# Fitting a nanobody to the mixed polar and aromatic surface of Crl

This site on the sigma factor-binding protein Crl from Pseudaeromonas poses an awkward chemical problem. Acidic and basic side chains lie among aromatic rings and exposed backbone groups, so a binder has to cover greasy surface without stranding polar atoms away from water. The structures and effects on binding described here came from a prediction model, so they are plausible estimates and were never measured.

Target sequence: MSAMHPNGRHTQDAFMQLGPYLRPEQSDSQRYFFDCLEVCLNLKHEPELREFWGWWLELTPCDSGFAMKSEFGLFSKEGIWEACTPPAKHKAALGASRQQFLGRLEALLTKWQMALVESRPAPASQPDEQPSAEPA

Starting nanobody (VHH): DVQLVESGGGLVQPGGSLRLSCAASGDRFRLPLTGWYRQAPGKQRELVATIGSLGSTYYADSVKGRFTISRDNAKNTVYLQMNSLRPEDTAVYYCNALALLLSGRIGNYWGQGTLVTVSS

In silico complex, binder last:
């Protein structure tokens, strides 16, 4: 049975309350995109030539609620995101922030009688969109 | 359309203080990784300070101990507190924000700048 999704504005407003991560300019009713960017390298360069560690997370509607994709990685000086594990000193804070966000997200979706379903992690080069995952 | 707006610049005596603010126009852009840059006449633009989404900060050596960057996520605002100002701090100060795009590239947003003049 398909979940009853709230309309896109109510969903976006609720997701904005889960933390400072929602990117409304990269989101619509078919996809909600979140980022967390931290740690700047190459501090003497223009911003687009610098490197920083972070994570992103994407939600797409599916029959049981939302399917999720997320990965840690590096925005490299080559101007593109690369999936990889952050150094240990940064991974703890980034991991904790994503886990705290996921906890709030799961609590919200539970109030909506929806599930959060994990998908496989996205590749480093941001491939074509995956279909929504079916719940188990 | 995202627009960053700086405020708080002005004329100040050496040794004085100013607080710069950076906010996004409208209510739908949350400030991501955000920083302050400055450009003095005849010089290249240089990084002053940055603050990440989780609040980690970095400072140029020339401002360490005098400037403090901070963020208030409830107000969606990033601040630069500038203390012990010197004539060499005279510059136009720009806010910059960097957000990840779905393409895996970076969204790069600049403000119009606010002038800080430290007269001696």
């Amino acid at each position: 049975m398909s979940a009853m999704h709230p309309n896109g504005r109510h969903t976006q407003d609720a997701f904005m309350q889960l933390g400072p991560y929602l990117r409304p300019e990269q989101s619509d009713s078919q996809r909600y995109f979140f980022d967390c960017l931290e740690v700047c390298l190459n501090l003497k360069h223009e911003p687009e030539l610098r490197e920083f560690w972070g994570w992103w997370l994407e939600l797409t509607p599916c029959d049981s609620g939302f399917a999720m994709k997320s990965e840690f990685g590096l925005f490299s000086k080559e101007g593109i995101w690369e999936a990889c594990t952050p150094p240990a000193k940064h991974k703890a804070a980034l991991g904790a922030s994503r886990q705290q966000f996921l906890g709030r997200l799961e609590a919200l979706l539970t109030k909506w009688q929806m599930a959060l379903v994990e998908s496989r992690p996205a590749p480093a080069s941001q491939p074509d969109e995956q279909p929504s995952a079916e719940p188990a | 359309d995202v627009q960053l707006v700086e405020s708080g610049g002005g004329l100040v005596q050496p040794g004085g203080s100013l607080r710069l603010s950076c906010a996004a126009s409208g209510d739908r852009f949350r400030l991501p990784l955000t920083g302050w840059y400055r450009q003095a006449p005849g010089k290249q633009r240089e990084l002053v300070a940055t603050i990440g989404s989780l609040g980690s900060t970095y400072y140029a050596d020339s401002v360490k101990g005098r400037f403090t960057i901070s963020r208030d996520n409830a107000k969606n605002t990033v601040y630069l507190q500038m203390n012990s100002l010197r004539p060499e701090d005279t510059a136009v100060y720009y806010c910059n924000a960097l957000a990840l795009l779905l393409s895996g590239r970076i969204g790069n947003y600049w403000g119009q700048g606010t002038l800080v003049t430290v007269s001696s």

Numbering is sequential along each chain, without an antibody scheme. Target residues are introduced with "Crl", and all others belong to the nanobody. Each round mutated the template, meaning the best design up to that point.

## The CDR3 rim and the CDR2 contact

In round 1, with S103K/Y109V, the predicted hold on Crl loosened sharply. In CDR3, S103 had lacked a steady partner and Y109 had only grazed Crl E25. K103 now lay against that glutamate, while V109 had no lasting contact. The nanobody also shifted, losing the salt bridge from R28 to Crl D13 and bringing R30 near the similarly charged Crl R23. That disturbance of CDR1 may have outweighed the new contact.

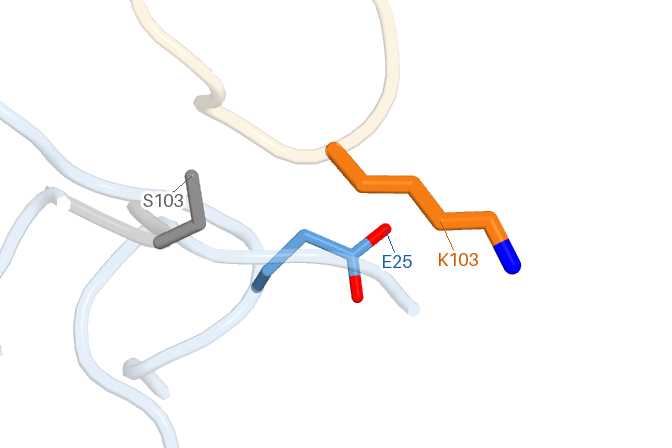
S103K near Crl E25, with the old binder laid onto the new pose, the old side chain in gray, the new one in orange and target residues in blue. In every panel, a dashed line is a polar contact in that particular model; the text follows the consensus of the predictions, so the two can differ.

In round 2, the S53K/L54I/L102N/R105N variant's modelled engagement faded badly. In the template's CDR2, S53 had hydrogen-bonded to the backbone of Crl L37, and L54 had nestled among Crl Y21, C36, E38 and a neighbouring helix. In CDR3, L102 had covered Crl Q26, R31 and F33, while R105 was peripheral. The variant could not be placed reliably, so its contacts offered no explanation.

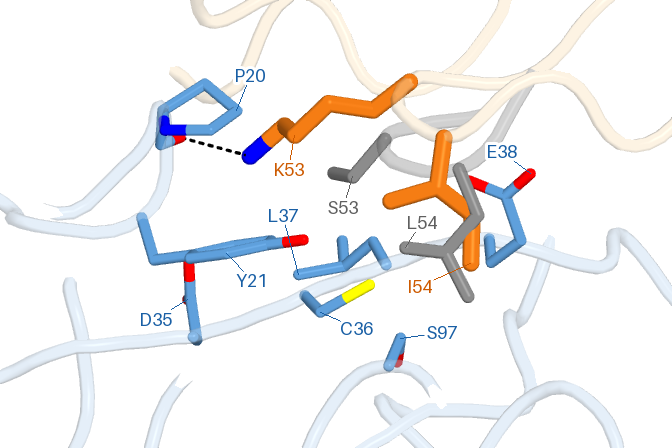
L54I and S53K beside Crl P20, Y21, D35 to E38 and S97.

Round 3, R30Q/L54Y, gave a predicted affinity gain. In CDR1, Q30 kept the arginine's contacts with Crl M16 and R23, touched Crl P20 and added hydrogen bonds to the backbone of Crl M16, G19 and L22. A neutral amide can both donate and accept hydrogen bonds, which plausibly suited this exposed backbone. Y54 kept its backbone bond to Crl E38 and rested against Crl A96 and S97, while S53 picked up Crl Y21. Neither mutation was tested alone, and both entered the template.

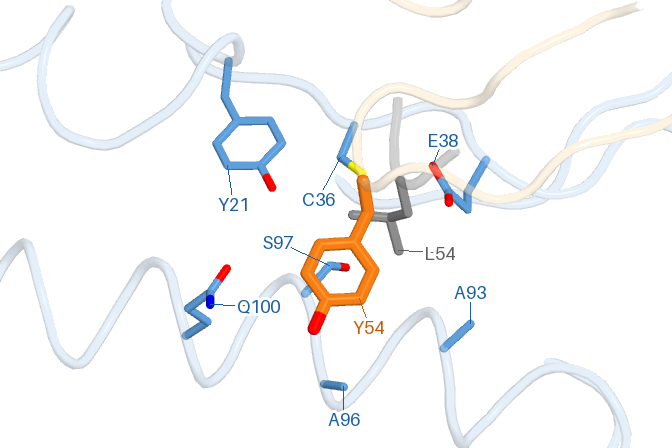
L54Y among Crl Y21, C36, E38, A93, A96, S97 and Q100.

## CDR3 against the Crl strands

As far as predicted binding went, L100R/G104T in round 4 was strongly detrimental. L100 had sat against Crl W56 and W81 with its backbone bonded to Crl D35, and G104 had paired backbone to backbone with Crl W81. R100 formed a salt bridge with Crl D35, but left the tryptophans and approached the positive Crl R23. T104 lost the backbone pairing, and the pose moved. A new salt bridge apparently could not make up for the disrupted packing.

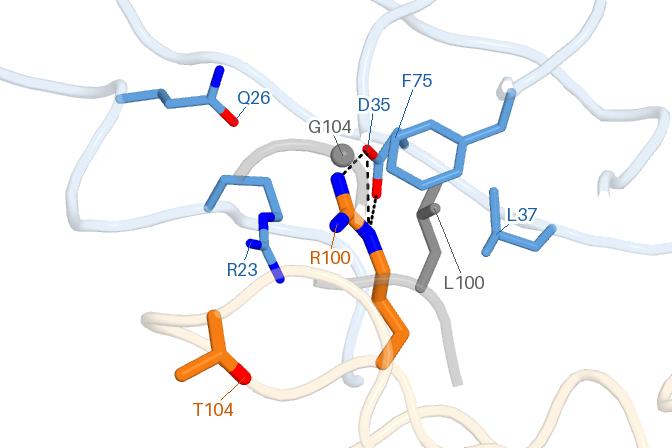
L100R and G104T near Crl R23, Q26, D35, L37 and F75, with the old binder laid onto the new pose.

For L100D/G104W in round 5, expected affinity fell far below the template's. No dependable binding geometry emerged. Aspartate would have put a negative charge beside Crl D35 and the aromatic rings, and tryptophan would have needed much more room than glycine. Either could have been responsible.

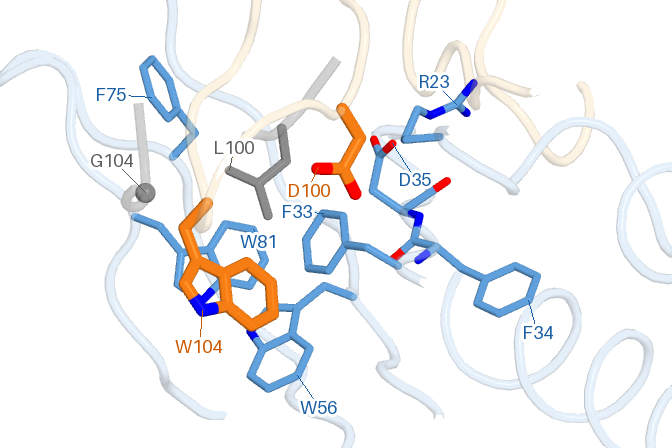
G104W and L100D laid onto the earlier design's pose, near Crl F33, D35, W56, F75 and W81.

Round 6 tried S56A/L102R, and the computed verdict was stabilizing for binding. R102 preserved the leucine's contacts with Crl Q26, R31 and F33 and added a salt bridge to Crl E58. Arginine's long aliphatic stem can pack much as leucine does while carrying a charge farther out, which may explain why the nearby positive Crl R31 was tolerated. In CDR2, A56 gave up the serine's side-chain hydrogen bond to Crl E38 but kept the backbone one. The pair was carried forward, with the credit shared.

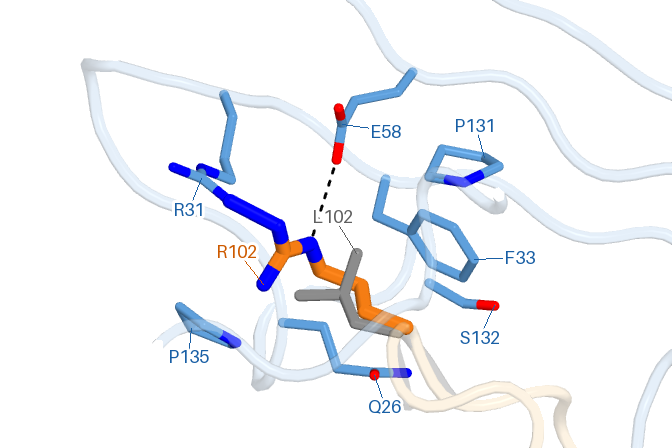
L102R with Crl Q26, R31, F33, E58 and P135.

With Y54L/L100R/R102D/G104T in round 7, the modelled grip weakened greatly, and no trustworthy pose remained. Y54L undid the tyrosine at the Crl helix, and R102D put an acid where arginine had paired with Crl E58. Repulsion there seemed plausible, but the variant also carried the pair that had fared poorly in round 4, so the charge reversal could not be singled out.

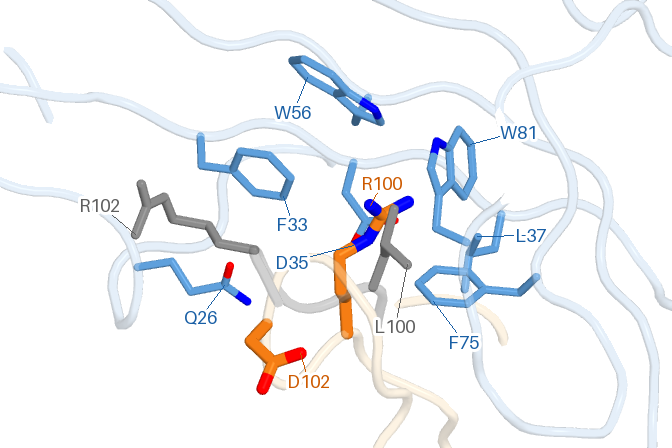
L100R and R102D near Crl Q26, F33, D35, W56 and W81.

## The strand edge and its flanks

In round 8, the S53T/Y58M/L98T/Y109K variant's predicted engagement intensified. T53 kept the serine's backbone bonds to Crl L37 and E38, added a side-chain bond to the Crl L37 backbone and reached Crl P20. Threonine offers a hydroxyl together with a methyl group, a reasonable match for a strand edge with nonpolar neighbours.

In CDR3, K109 formed a salt bridge with Crl E25, where the template's tyrosine had no steady contact. The other mutations trimmed packing: M58 kept Crl L43 but left Crl V39 and C40, and T98 kept Crl F52 but left Crl P47. All four joined the template, though they need not all have helped.

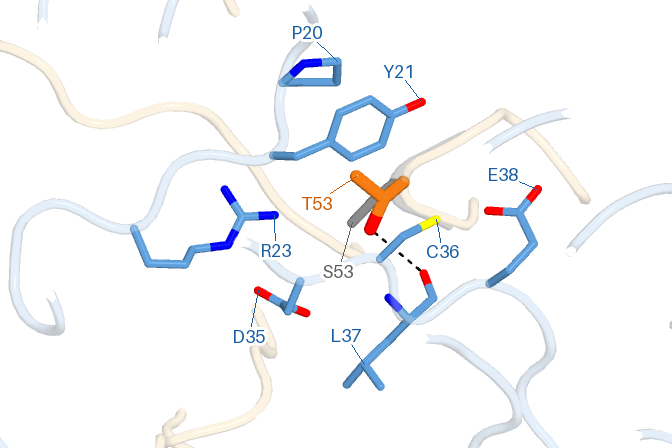
S53T beside Crl P20, Y21, C36, L37 and E38.

Round 9, L33M/Y59R/L101D/S103Y, produced a large loss in predicted affinity. In CDR1, L33 had lain against Crl L37, E38 and F52, whereas M33 met Crl V39, C40 and F52 in a shifted pose. D101 lost the leucine's contact with Crl Q26. R59 and Y103 found no steady partners at positions that had been marginal already. R28 also lost its salt bridge, suggesting that the damage spread beyond the mutated sites.

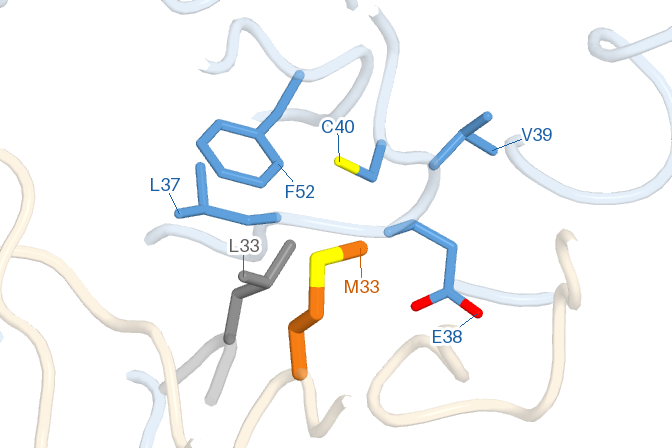
L33M with Crl L37, E38, V39, C40 and F52.

## CDR1 and CDR3 across the site

For modelled binding, R28N/T50V/T98A/L100I in round 10 was highly detrimental. N28 still touched Crl M16 but lacked the salt bridge to Crl D13. V50 traded Crl C40 for Crl L43, and A98 stayed on Crl F52. I100 lay against Crl R23 and L37, away from the tryptophans, and R102 lost its pairing with Crl E58. Isoleucine branches closer to the backbone than leucine and may have fitted differently, although the accompanying mutations left that uncertain.

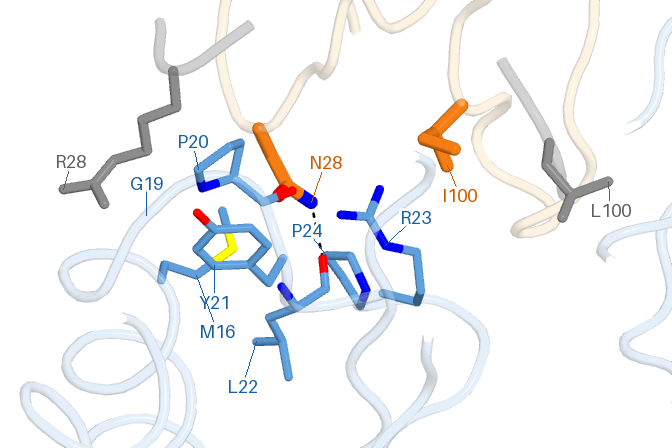
L100I and R28N with Crl M16 and G19 to P24, with the old binder laid onto the new pose.

For A99Q/L100Y/R102S/S103D in round 11, computed affinity dropped steeply relative to the template. Y100 hydrogen-bonded to Crl D35 but no longer met Crl W56 or W81. S102 touched only Crl E25, in place of the arginine's network around Crl Q26, F33 and E58. Q99 and D103 made no stable contacts, and the pose shifted. As in round 4, a polar bond to Crl D35 seemed poor compensation for leaving the aromatic patch.

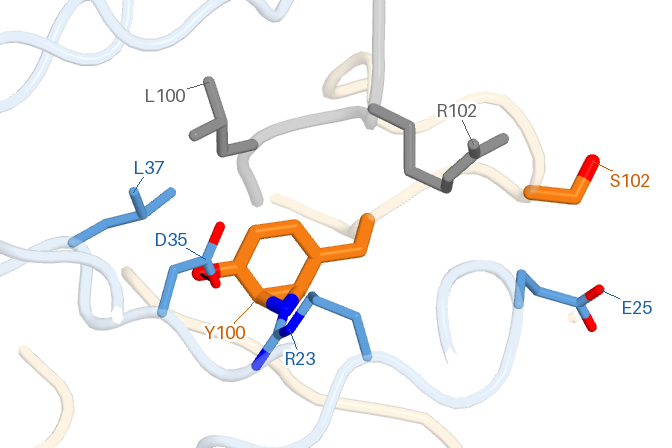
R102S and L100Y near Crl R23, E25, D35 and L37, with the old binder laid onto the new pose.

Round 12 tried L33F/Y59W, which was predicted to be severely destabilizing for binding. F33 kept Crl F52 but exchanged Crl L37 and E38 for Crl C40 and L43. W59 lost the tyrosine's faint contact with Crl L43. The nanobody moved, and Q30 lost its bonds to Crl L22 and R23. The resemblance to round 9 suggested limited room at position 33, though both rounds also changed position 59.

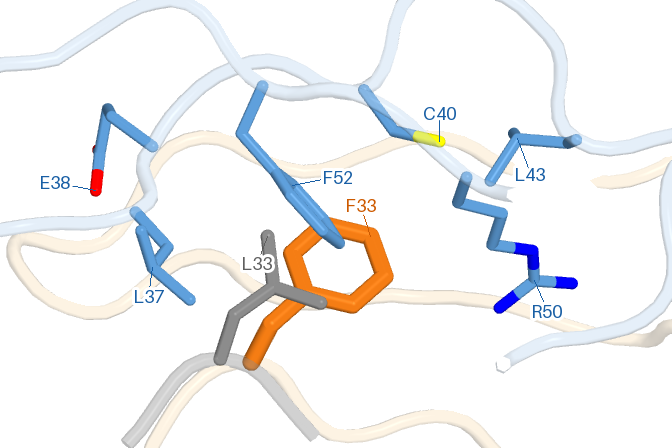
L33F among Crl L37, E38, C40, L43, R50 and F52.

With R28L/R102P in round 13, the expected hold on Crl slackened drastically, and the model found no convincing placement. The mutations removed the arginines that had paired with Crl D13 and E58. Proline also restricts the backbone and lacks an amide hydrogen, so it may have distorted CDR3 near Crl Q26.

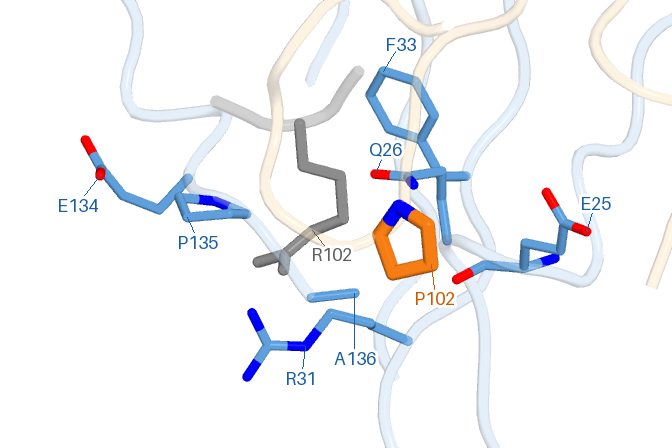
R102P laid onto the earlier design's pose, near Crl Q26, R31, F33, E134 and P135.

In round 14, the R28P/Y59A/L100F/I106F variant's computed engagement fell away sharply. It removed the charge facing Crl D13, shortened the peripheral Y59, and put rings where L100 had met the tryptophans and I106 had met Crl F75. Crowding was one possibility, but without a reliable pose the cause stayed open.

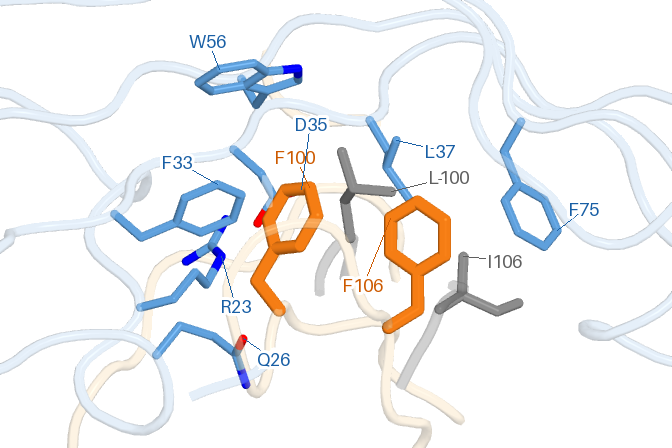
L100F and I106F laid onto the earlier design's pose, near Crl F33, D35, L37, W56 and F75.

Round 15, L31I/S103L, came out at roughly predicted parity, and the template was kept. I31 skimmed Crl P20 just as leucine had, while L103 lost the serine's fleeting contact with Crl A133 and P135. The backbone bond between G104 and Crl W81 also disappeared, which suggested that this bond was dispensable.

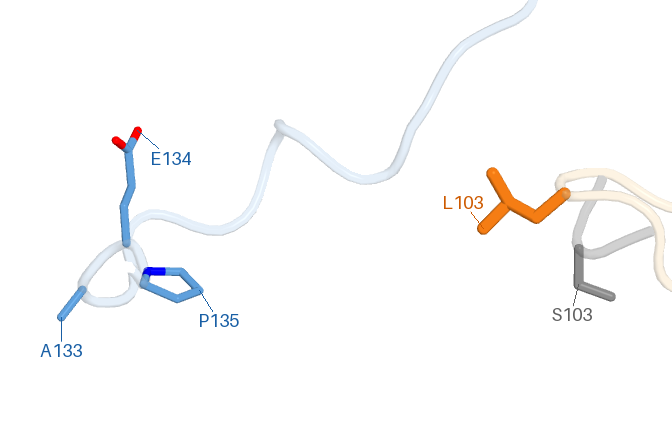
S103L near Crl A133, E134 and P135.

## The whole interface

The best design was the round 8 template, R30Q/S53T/L54Y/S56A/Y58M/L98T/L102R/Y109K, with far better predicted binding than the starting nanobody.

Final sequence: DVQLVESGGGLVQPGGSLRLSCAASGDRFQLPLTGWYRQAPGKQRELVATIGTYGATMYADSVKGRFTISRDNAKNTVYLQMNSLRPEDTAVYYCNATALLRSGRIGNKWGQGTLVTVSS

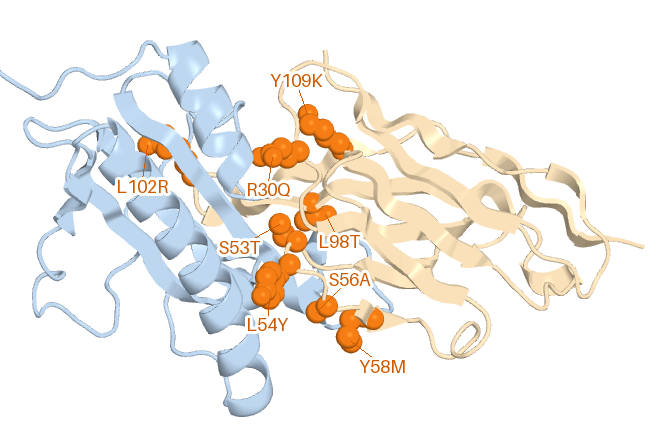
The final complex, with Crl in pale blue, the nanobody in pale orange and side chains that differ from the start as orange spheres.

Because mutations always came in groups, the preferences at single positions are inferences. The predictions favored neutral hydrogen-bonding side chains against exposed Crl backbone: Q30 along Crl M16 to R23, and T53 at Crl L37, supported by backbone bonds from positions 54 to 56 to Crl E38. They favored leucine at 33 against Crl L37 and F52, and leucine at 100 against Crl W56 and W81. Around that core, they favored long basic side chains with acidic partners, pairing R28 with Crl D13, R102 with Crl E58 and K109 with Crl E25.

The predictions disfavored every variant that replaced L100, whether with a charged, aromatic or differently branched residue. They also went against variants that enlarged L33 or G104, removed R28, or put a short polar residue or proline at 102. A new polar contact generally looked worthwhile only when the existing packing and pose survived it.